# Side-chain replacements in an antibody Fv against a DUF3303 protein

A largely helical site on the DUF3303 domain-containing protein from Methanomicrobia poses a mixed chemical problem. Alanine, methionine and leucine side chains lie among lysines, glutamates and amides, so a binder must cover nonpolar surface without stranding polar groups. All structures here, and every gain, loss or neutral effect, are computed rather than measured.

Target: MTKYLIKWQKNESLMPADPAMMAKLQLSLLEVARANLKSGKMIDWGSYCDASGGYCIVETNESELFDQILKWYPYISFDAKPVLSVDQVIGAIDKAMIESKPK

Starting Fv: VH: QVQLVQSGAEVKKPGSSVKVSCKASGYTFTSYPMHWVRQAPGQGLEWMGEIILFYGFAYYNQRFKGRVTITADESTSTAYMELSSLRSEDTAVYYCARLDHLEGAALDIWGQGTLVTVSS VL: DIVMTQTPLSLSVTPGQPASISCRSSQSLQENWGVSFLHWYLQKPGQSPQLLIYEVSDRFSGVPDRFSGSGSGTDFTLKISRVEAEDVGVYYCMQKNFLQITFGQGTKLEIK

Backbone model:
């Protein structure tokens, strides 16, 4: 499992033409986010104030993440980046410092 | 207290229309979708459609899309379901039910039901 | 359309004994990262349906702890650890996804 920072964005020109279908899609996104936050599978979720998109933080693997992307294609696009904790970054820096020391 | 109170029983002839009301109280009406579910005598539950009050749009079960109209009046906190071109098979109890999209996406509060009898 | 199939359709139970009702979906109900909007309702004689269990296993407010739900994917179960006279009625499972709500056929619970 890898922690990801995901930025999600609505593809307005590709959204369902039926306004009722679009409303259900938006409500469904919120229902799933709420459930995932409750279960702890999603660490955090937020919407940009202009309603164009938002972010979430999840721990998942690459194949599960790709399955999410396919479920929302083409209505929602995802920019997903794996991230490190502060401790992981410190550990990597410490390791690099040890390995690069001159003889 | 949160409750949904529906209009009374109706007897209709084939080919006519019926409009059932559902008055909400005890909560912010526009914050929750309202659904309609029917139950024919001795039968199970059948979802008819919903109105998403926050966005102001209705969405229908494909089986009823041509005959069902779901509306609401925010000033009276009342939802309506109208079923047209009635047939004897439409004899059923019609329920309104609130969907709690904030917790579980379940139908948590139901009206008392409205019996609609279609007979010649 | 997602079809929900309940078994058994009828159940006769001696008071104090356990009961189990199965609900099977025609497609996986697993949403993103394993959440499922699968719910259970009880319709007592002459009454509207009432919510018992939501999201597979969470008891609704006021529901006794003798009711429990479990399952995942396509296979879900409602259990009553000790049936009481007030538990008589018809039990329905329900799923909600993006497009629709569908119910199982119902399971009638009676006391022997």
């Amino acid at each position: 499992m890898t922690k990801y920072l995901i930025k999600w964005q609505k593809n307005e020109s590709l959204m369902p033409a039926d306004p009722a279908m679009m409303a259900k899609l938006q409500l469904s996104l919120l229902e799933v986010a709420r459930a995932n936050l409750k279960s702890g599978k999603m660490i955090d979720w937020g919407s940009y104030c202009d309603a164009s998109g938002g972010y979430c933080i999840v721990e998942t693997n690459e194949s599960e993440l790709f399955d999410q992307i396919l479920k929302w294609y083409p209505y929602i696009s995802f920019d997903a980046k794996p991230v490190l904790s502060v401790d992981q970054v410190i550990g990597a820096i410490d390791k690099a410092m040890i390995e690069s020391k001159p003889k | 207290q949160v409750q949904l109170v529906q209009s009374g029983a109706e007897v209709k002839k084939p080919g006519s229309s019926v409009k059932v009301s559902c008055k909400a109280s005890g909560y912010t009406f526009t914050s929750y979708p309202m659904h309609w579910v029917r139950q024919a005598p001795g039968q199970g539950l059948e979802w008819m459609g919903e109105i998403i009050l926050f966005y102001g749009f209705a969405y229908y079960n494909q089986r009823f899309k041509g005959r069902v109209t779901i509306t609401a009046d925010e000033s009276t906190s009342t939802a309506y379901m109208e079923l047209s071109s009635l047939r004897s098979e439409d004899t059923a109890v019609y329920y309104c039910a609130r969907l709690d999209h904030l917790e579980g996406a379940a139908l948590d509060i139901w009206g008392q039901g409205t019996l609609v009898t279609v007979s010649s | 359309d997602i079809v929900m199939t309940q078994t058994p359709l009828s159940l006769s139970v001696t008071p104090g004994q356990p009961a189990s009702i199965s609900c099977r979906s025609s497609q996986s109900l697993q949403e993103n990262w394993g959440v499922s909007f699968l719910h259970w309702y009880l319709q007592k004689p002459g009454q509207s349906p009432q919510l018992l269990i939501y999201e597979v296993s969470d008891r609704f407010s006021g529901v006794p702890d003798r009711f429990s739900g479990s399952g995942s994917g396509t296979d879900f179960t409602l259990k009553i650890s000790r049936v009481e006279a007030e538990d008589v009625g018809v039990y329905y499972c329900m799923q909600k996804n993006f497009l629709q709500i569908t119910f199982g056929q119902g399971t009638k619970l009676e006391i022997k």

Numbering is sequential along each chain. Binder residues are marked VH or VL, and unmarked residues are the target's. Each candidate is made from, and compared with, the best design so far, called the baseline.

(1) VH F57V with VL Y54L increases predicted affinity, and both replacements enter the baseline. The smaller VH Val57 still rests against Pro19 and Ala20, and framework residue VL Leu54, like the tyrosine, only grazes Lys38. VL Trp33 gains contact with Glu64, but the contacts do not show which replacement helps.

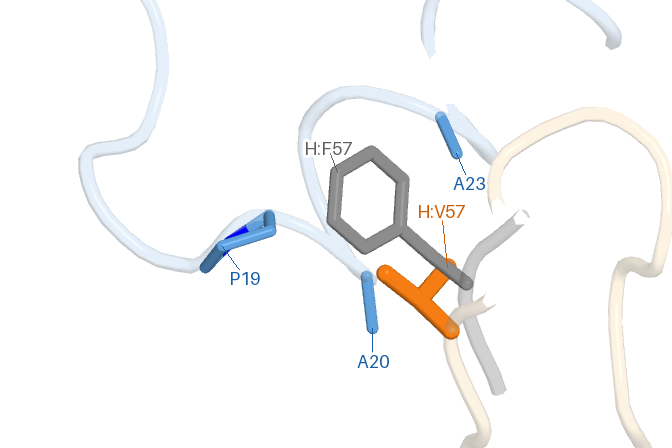
VH F57V, with the old side chain gray, the new one orange, and target Pro19, Ala20 and Ala23 blue. These views use one predicted model apiece and draw its polar contacts as dashes; the text counts only contacts that most of the models share.

(2) With VL Q30D, predicted binding is stronger, and the replacement is kept. This CDR-L1 position loses its backbone hydrogen bond to Lys71, while VL Leu99 gains one to Lys24. The aspartate scarcely reaches Lys71, although longer-range charge attraction may contribute.

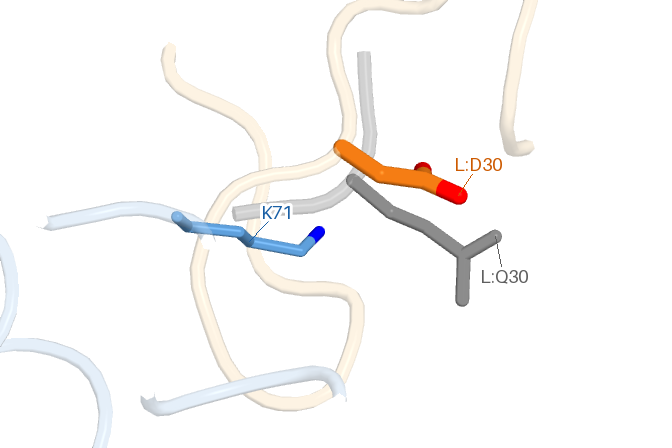
VL Q30D beside target Lys71.

(3) VH Y55F with VL N32R underperforms the baseline in silico by a wide margin. VH Phe55 lacks the hydroxyl that bonded to Gln26. VL Arg32 lies against Val32, Gln68, Lys71 and Trp72 but forfeits the asparagine's hydrogen bonds to Asn36, Gln68 and Trp72. Either polar loss could matter.

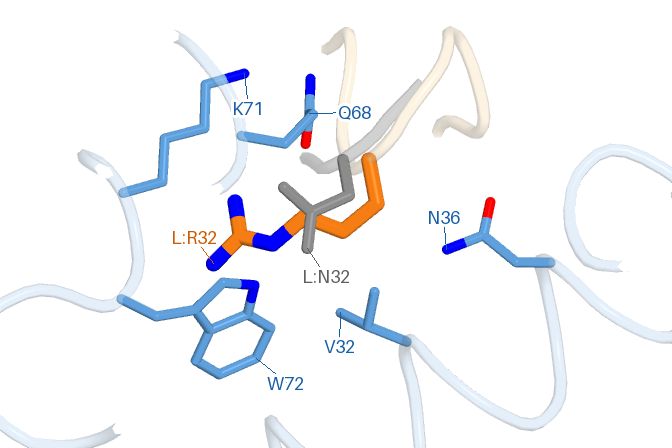
VL N32R among target Val32, Asn36, Gln68, Lys71 and Trp72.

(4) VL W33T sharply decreases predicted affinity. The tryptophan spans Lys41, Val58, Glu64, Leu65 and Gln68, whereas threonine meets only Val32 and loses the backbone bond to Gln68. Neighbouring VL Glu31 and VL Asn32 also shed contacts, suggesting that the indole anchors the loop.

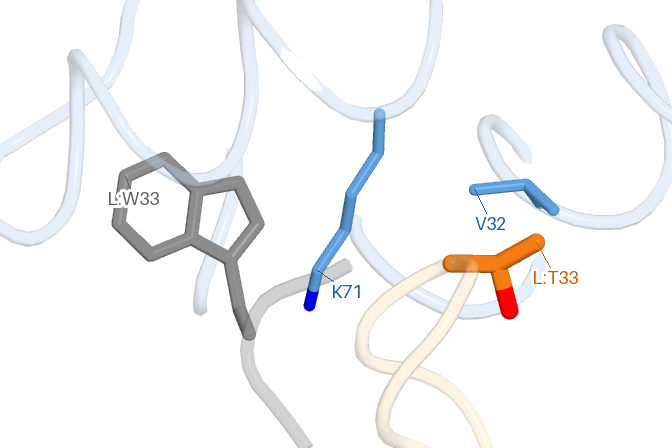
VL W33T near target Val32 and Lys71, with the old binder superposed on the new pose.

(5) For VH V57I with VL V35Q, predicted binding is much weaker. VH Ile57 still covers Pro19 and Ala20, and VL Gln35 keeps Ala35 while adding a hydrogen bond to Ser39. However, backbone bonds from VL Asn32 to Asn36 and VL Leu99 to Lys24 disappear. These changes do not readily explain so large a decline.

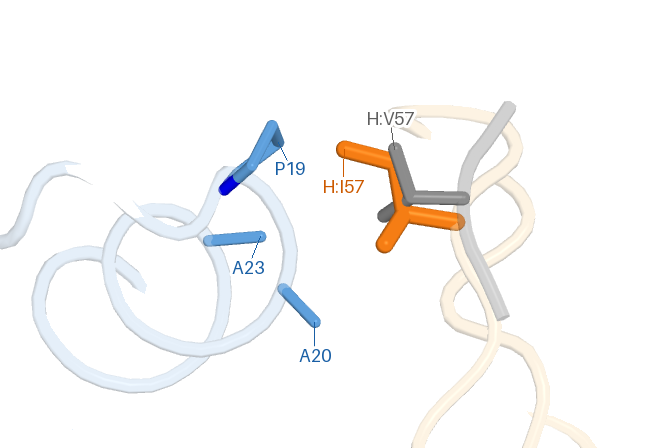
VH V57I beside target Pro19, Ala20 and Ala23.

(6) VL E55M with VL D58L decreases predicted affinity. Both CDR-L2 carboxylates form salt bridges with Lys38, whereas the methionine rests on Ala35 and the leucine on Lys38. Nonpolar contact apparently cannot substitute for pairing the lysine's charge.

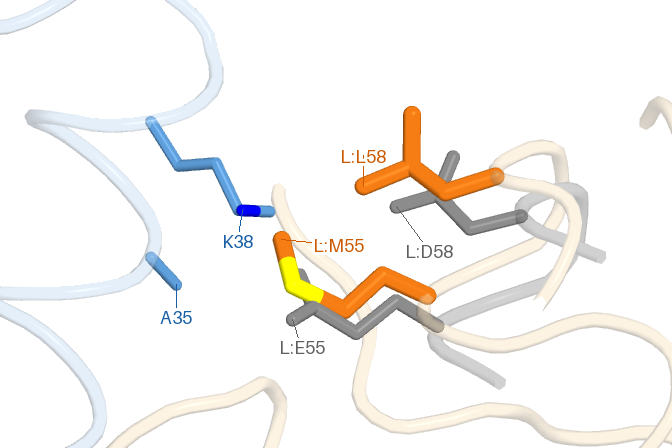
VL E55M and VL D58L with target Ala35 and Lys38.

(7) The candidate carrying VH G104T and VL N32F underperforms in silico. VH position 104 has no persistent target contact with either residue. VL Phe32 lies against Val32, Gln68 and Trp72 and retains the backbone bond to Asn36, but the hydrogen bonds to Gln68 and Trp72 are gone, a plausible cost of exchanging an amide for a ring.

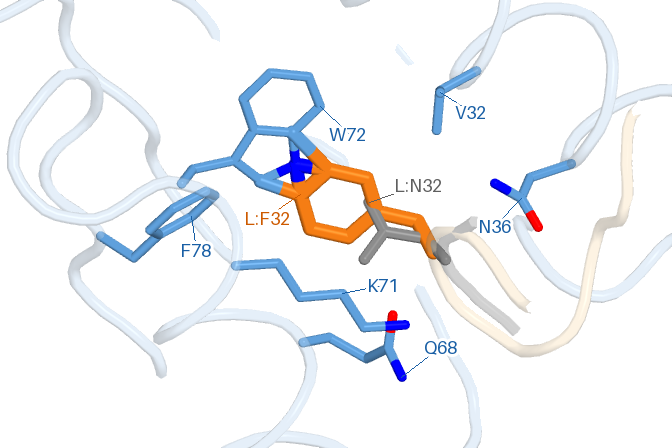
VL N32F among target Val32, Asn36, Gln68 and Trp72.

(8) Combining VH I52Y and VL L99F makes predicted binding far weaker. VH Tyr52 keeps Lys24 and Leu27, but VL Phe99 loses both Met21 and the backbone bond to Lys24. Nearby CDR-H2 contacts with Pro19, Ala20 and Gln26 also lapse, so the added bulk may displace the loops.

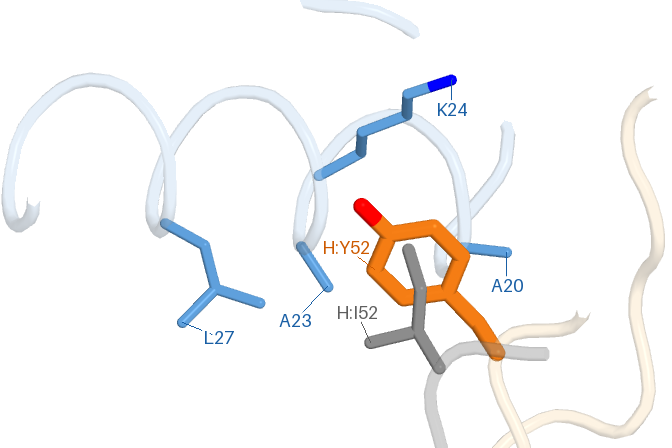
VH I52Y with target Ala20, Ala23, Lys24 and Leu27.

(9) VH F54L leaves predicted affinity about the same and is not adopted. The phenylalanine has no lasting target contact, and leucine only brushes Leu27. VH Ile52 loses Leu27 and VL Leu99 its bond to Lys24, without evident net cost.

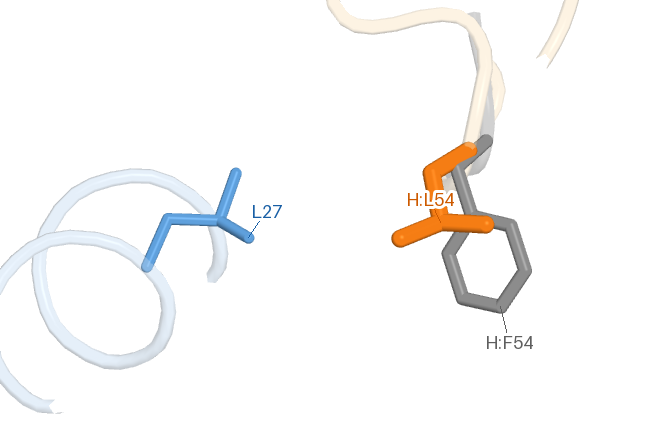
VH F54L beside target Leu27.

(10) With VL N32F and VL W33F together, predicted binding is weaker. VL Phe32 newly reaches Met42 and Phe78, while VL Phe33 covers much of the tryptophan's patch plus Ile6 and Thr60. This broader packing seemingly fails to repay the loss of the asparagine's side-chain hydrogen bonds, the indole, or both.

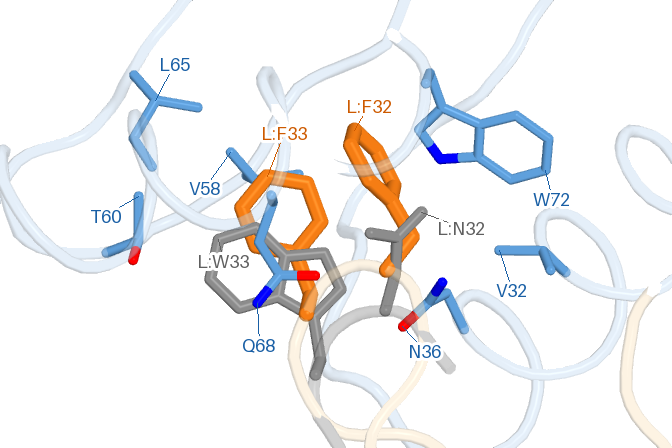
VL N32F and VL W33F among target Val32, Val58, Thr60, Leu65, Gln68 and Trp72.

(11) VH Y59N with VH L99T produces a large decrease in predicted affinity. VH Tyr59 lies across Ala20, Met21 and Lys24, whereas asparagine hardly reaches Lys24. VH Thr99 loses a marginal contact with Glu31, from which VH Ala105 also withdraws. Lost aromatic coverage is a likely cause, though not isolated.

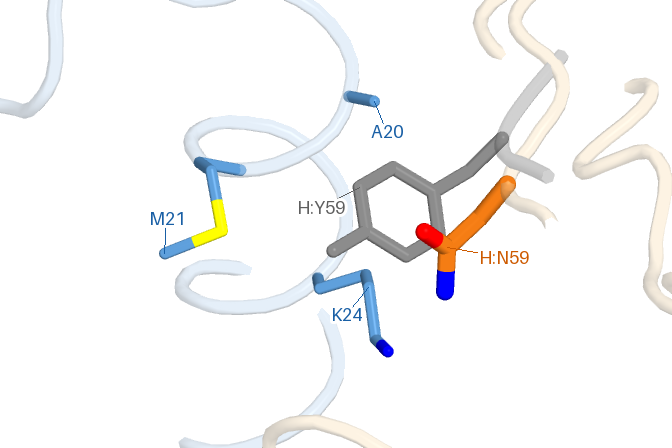
VH Y59N with target Ala20, Met21 and Lys24.

(12) The pair VH V57Y and VH Y59E underperforms in silico. VH Tyr57 meets Pro19 and Ala20 as valine does. VH Glu59 keeps Ala20 and Lys24 but gives up Met21 and places negative charge near Asp18, which probably repels it.

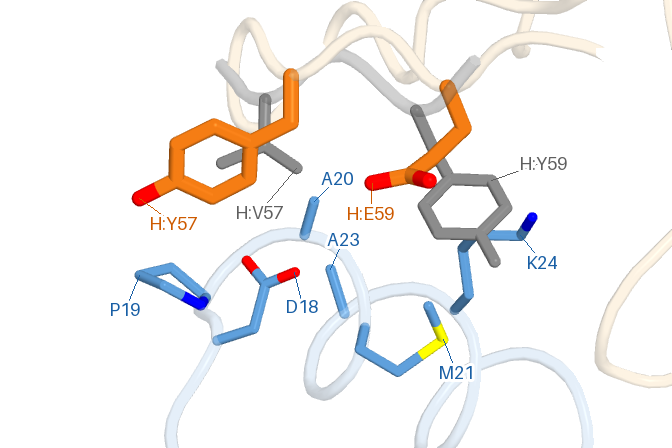
VH V57Y and VH Y59E with target Asp18, Pro19, Ala20, Met21 and Lys24.

(13) With VH P33T and VH F54L, predicted affinity increases, and this candidate becomes the baseline. Both positions go from no persistent contact to a light touch on Leu27, and VH Tyr55 adds packing against Gln26. Since VH F54L alone is neutral, the gain presumably requires VH P33T, alone or in combination.

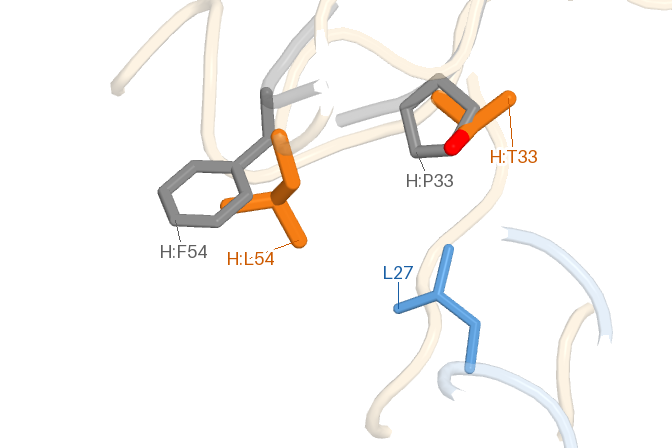
VH P33T and VH F54L beside target Leu27.

(14) VL L54Y, which restores the starting residue, matches the baseline in silico, and leucine stays. Either side chain only skims Lys38. This indifference suggests that VH F57V supplies the gain in candidate 1.

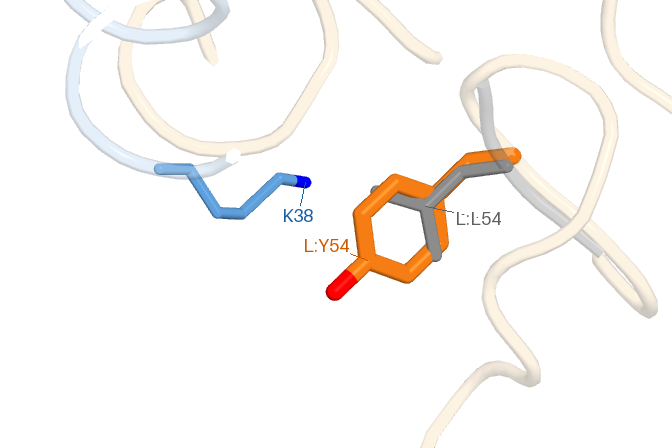
VL L54Y beside target Lys38.

(15) For VH Y55A with VL F98Y, predicted binding is essentially unchanged, and neither is kept. VH Ala55 abandons Gln26 and Leu27, although VH Ile52 regains the latter. VL Tyr98 packs less against Lys24 but preserves the backbone bond to it, along with Met21 and Leu25. Unless the effects cancel, VH Tyr55 contributes less than its contacts imply.

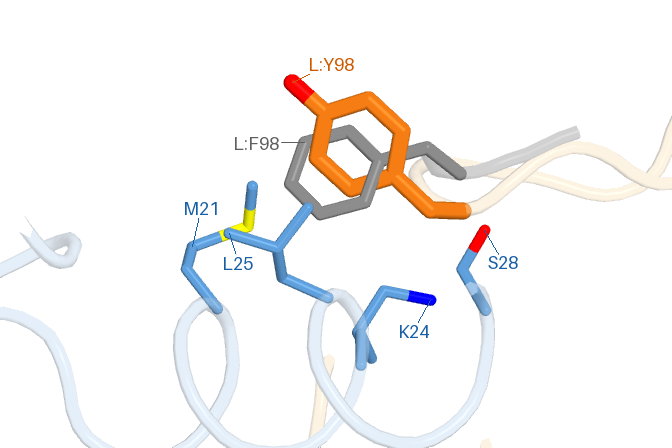
VL F98Y with target Met21, Lys24, Leu25 and Ser28.

(16) VH T33S with VH Y55F holds predicted affinity level, so the baseline stands. VH Ser33 loses the touch on Leu27, and VH Phe55 keeps its packing without the Gln26 hydrogen bond. By inference, candidate 13 may benefit chiefly from removing proline, and candidate 3 suffers mainly from VL N32R.

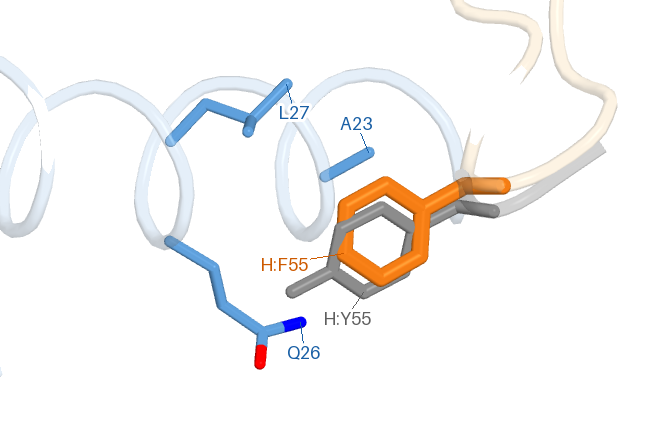
VH Y55F with target Ala23, Gln26 and Leu27.

(17) After VL W33Q, predicted binding is weaker. Glutamine stays against Lys41 and forms hydrogen bonds with it and Thr60, but loses Val58, Glu64 and Gln68. The new polar contacts appear not to compensate for the broad indole surface.

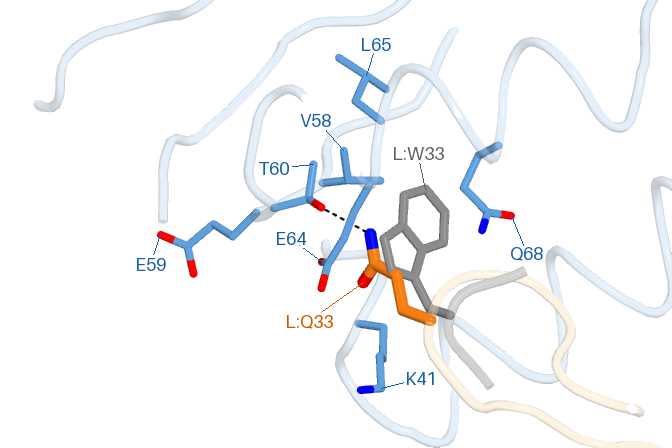
VL W33Q among target Lys41, Val58, Thr60, Glu64 and Gln68.

(18) VL N32S with VL V35H decreases predicted affinity. VL Ser32 keeps the hydrogen bond to Trp72 and gains a backbone bond to Asn36, but loses Val32 and Gln68. VL His35 meets Ala35 as valine does. Serine may be too short to bridge Gln68 and Trp72, though the histidine could also contribute.

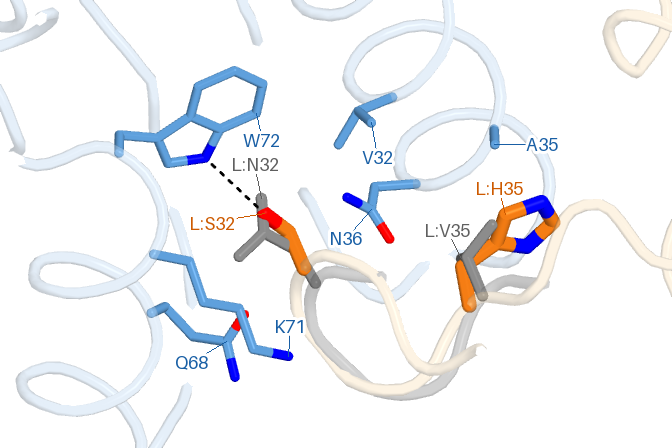
VL N32S and VL V35H among target Val32, Ala35, Asn36, Gln68 and Trp72.

The best design overall is candidate 13, carrying VH P33T, F54L and F57V with VL Q30D and Y54L. It far outperforms the starting Fv in silico, and its interface is predicted with moderate confidence.

Final Fv: VH: QVQLVQSGAEVKKPGSSVKVSCKASGYTFTSYTMHWVRQAPGQGLEWMGEIILLYGVAYYNQRFKGRVTITADESTSTAYMELSSLRSEDTAVYYCARLDHLEGAALDIWGQGTLVTVSS VL: DIVMTQTPLSLSVTPGQPASISCRSSQSLDENWGVSFLHWYLQKPGQSPQLLILEVSDRFSGVPDRFSGSGSGTDFTLKISRVEAEDVGVYYCMQKNFLQITFGQGTKLEIK

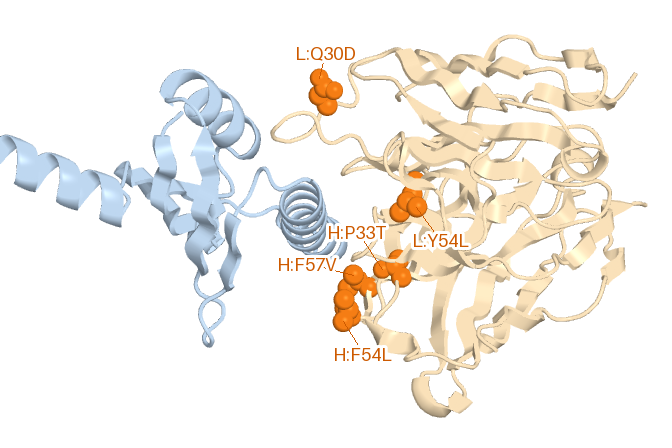
The final complex, with the target pale blue, the binder pale orange and side chains that differ from the start as orange spheres.

Against this target, the predictions most clearly favor tryptophan at VL 33, spread over Lys41, Val58, Glu64 and Gln68. Paired replacements also support a compact amide at VL 32 bonding to Gln68 and Trp72, tyrosine at VH 59 across Ala20, Met21 and Lys24, and carboxylates at VL 55 and 58 facing Lys38. Salt bridges from VH Glu50 to Lys24, VH Glu103 to Arg34 and VL Lys96 to Glu31 are modelled but untested.

Around this core, the predictions favor aspartate at VL 30 and, less directly, valine at VH 57 and threonine or serine at VH 33. VH 54, VH 55, VL 54 and VL 98 appear to tolerate change. The predictions disfavor shrinking VL Trp33, leaving Lys38 unpaired and placing an acid near Asp18. They also argue, less certainly, against added bulk at VH 52, VL 35 and VL 99.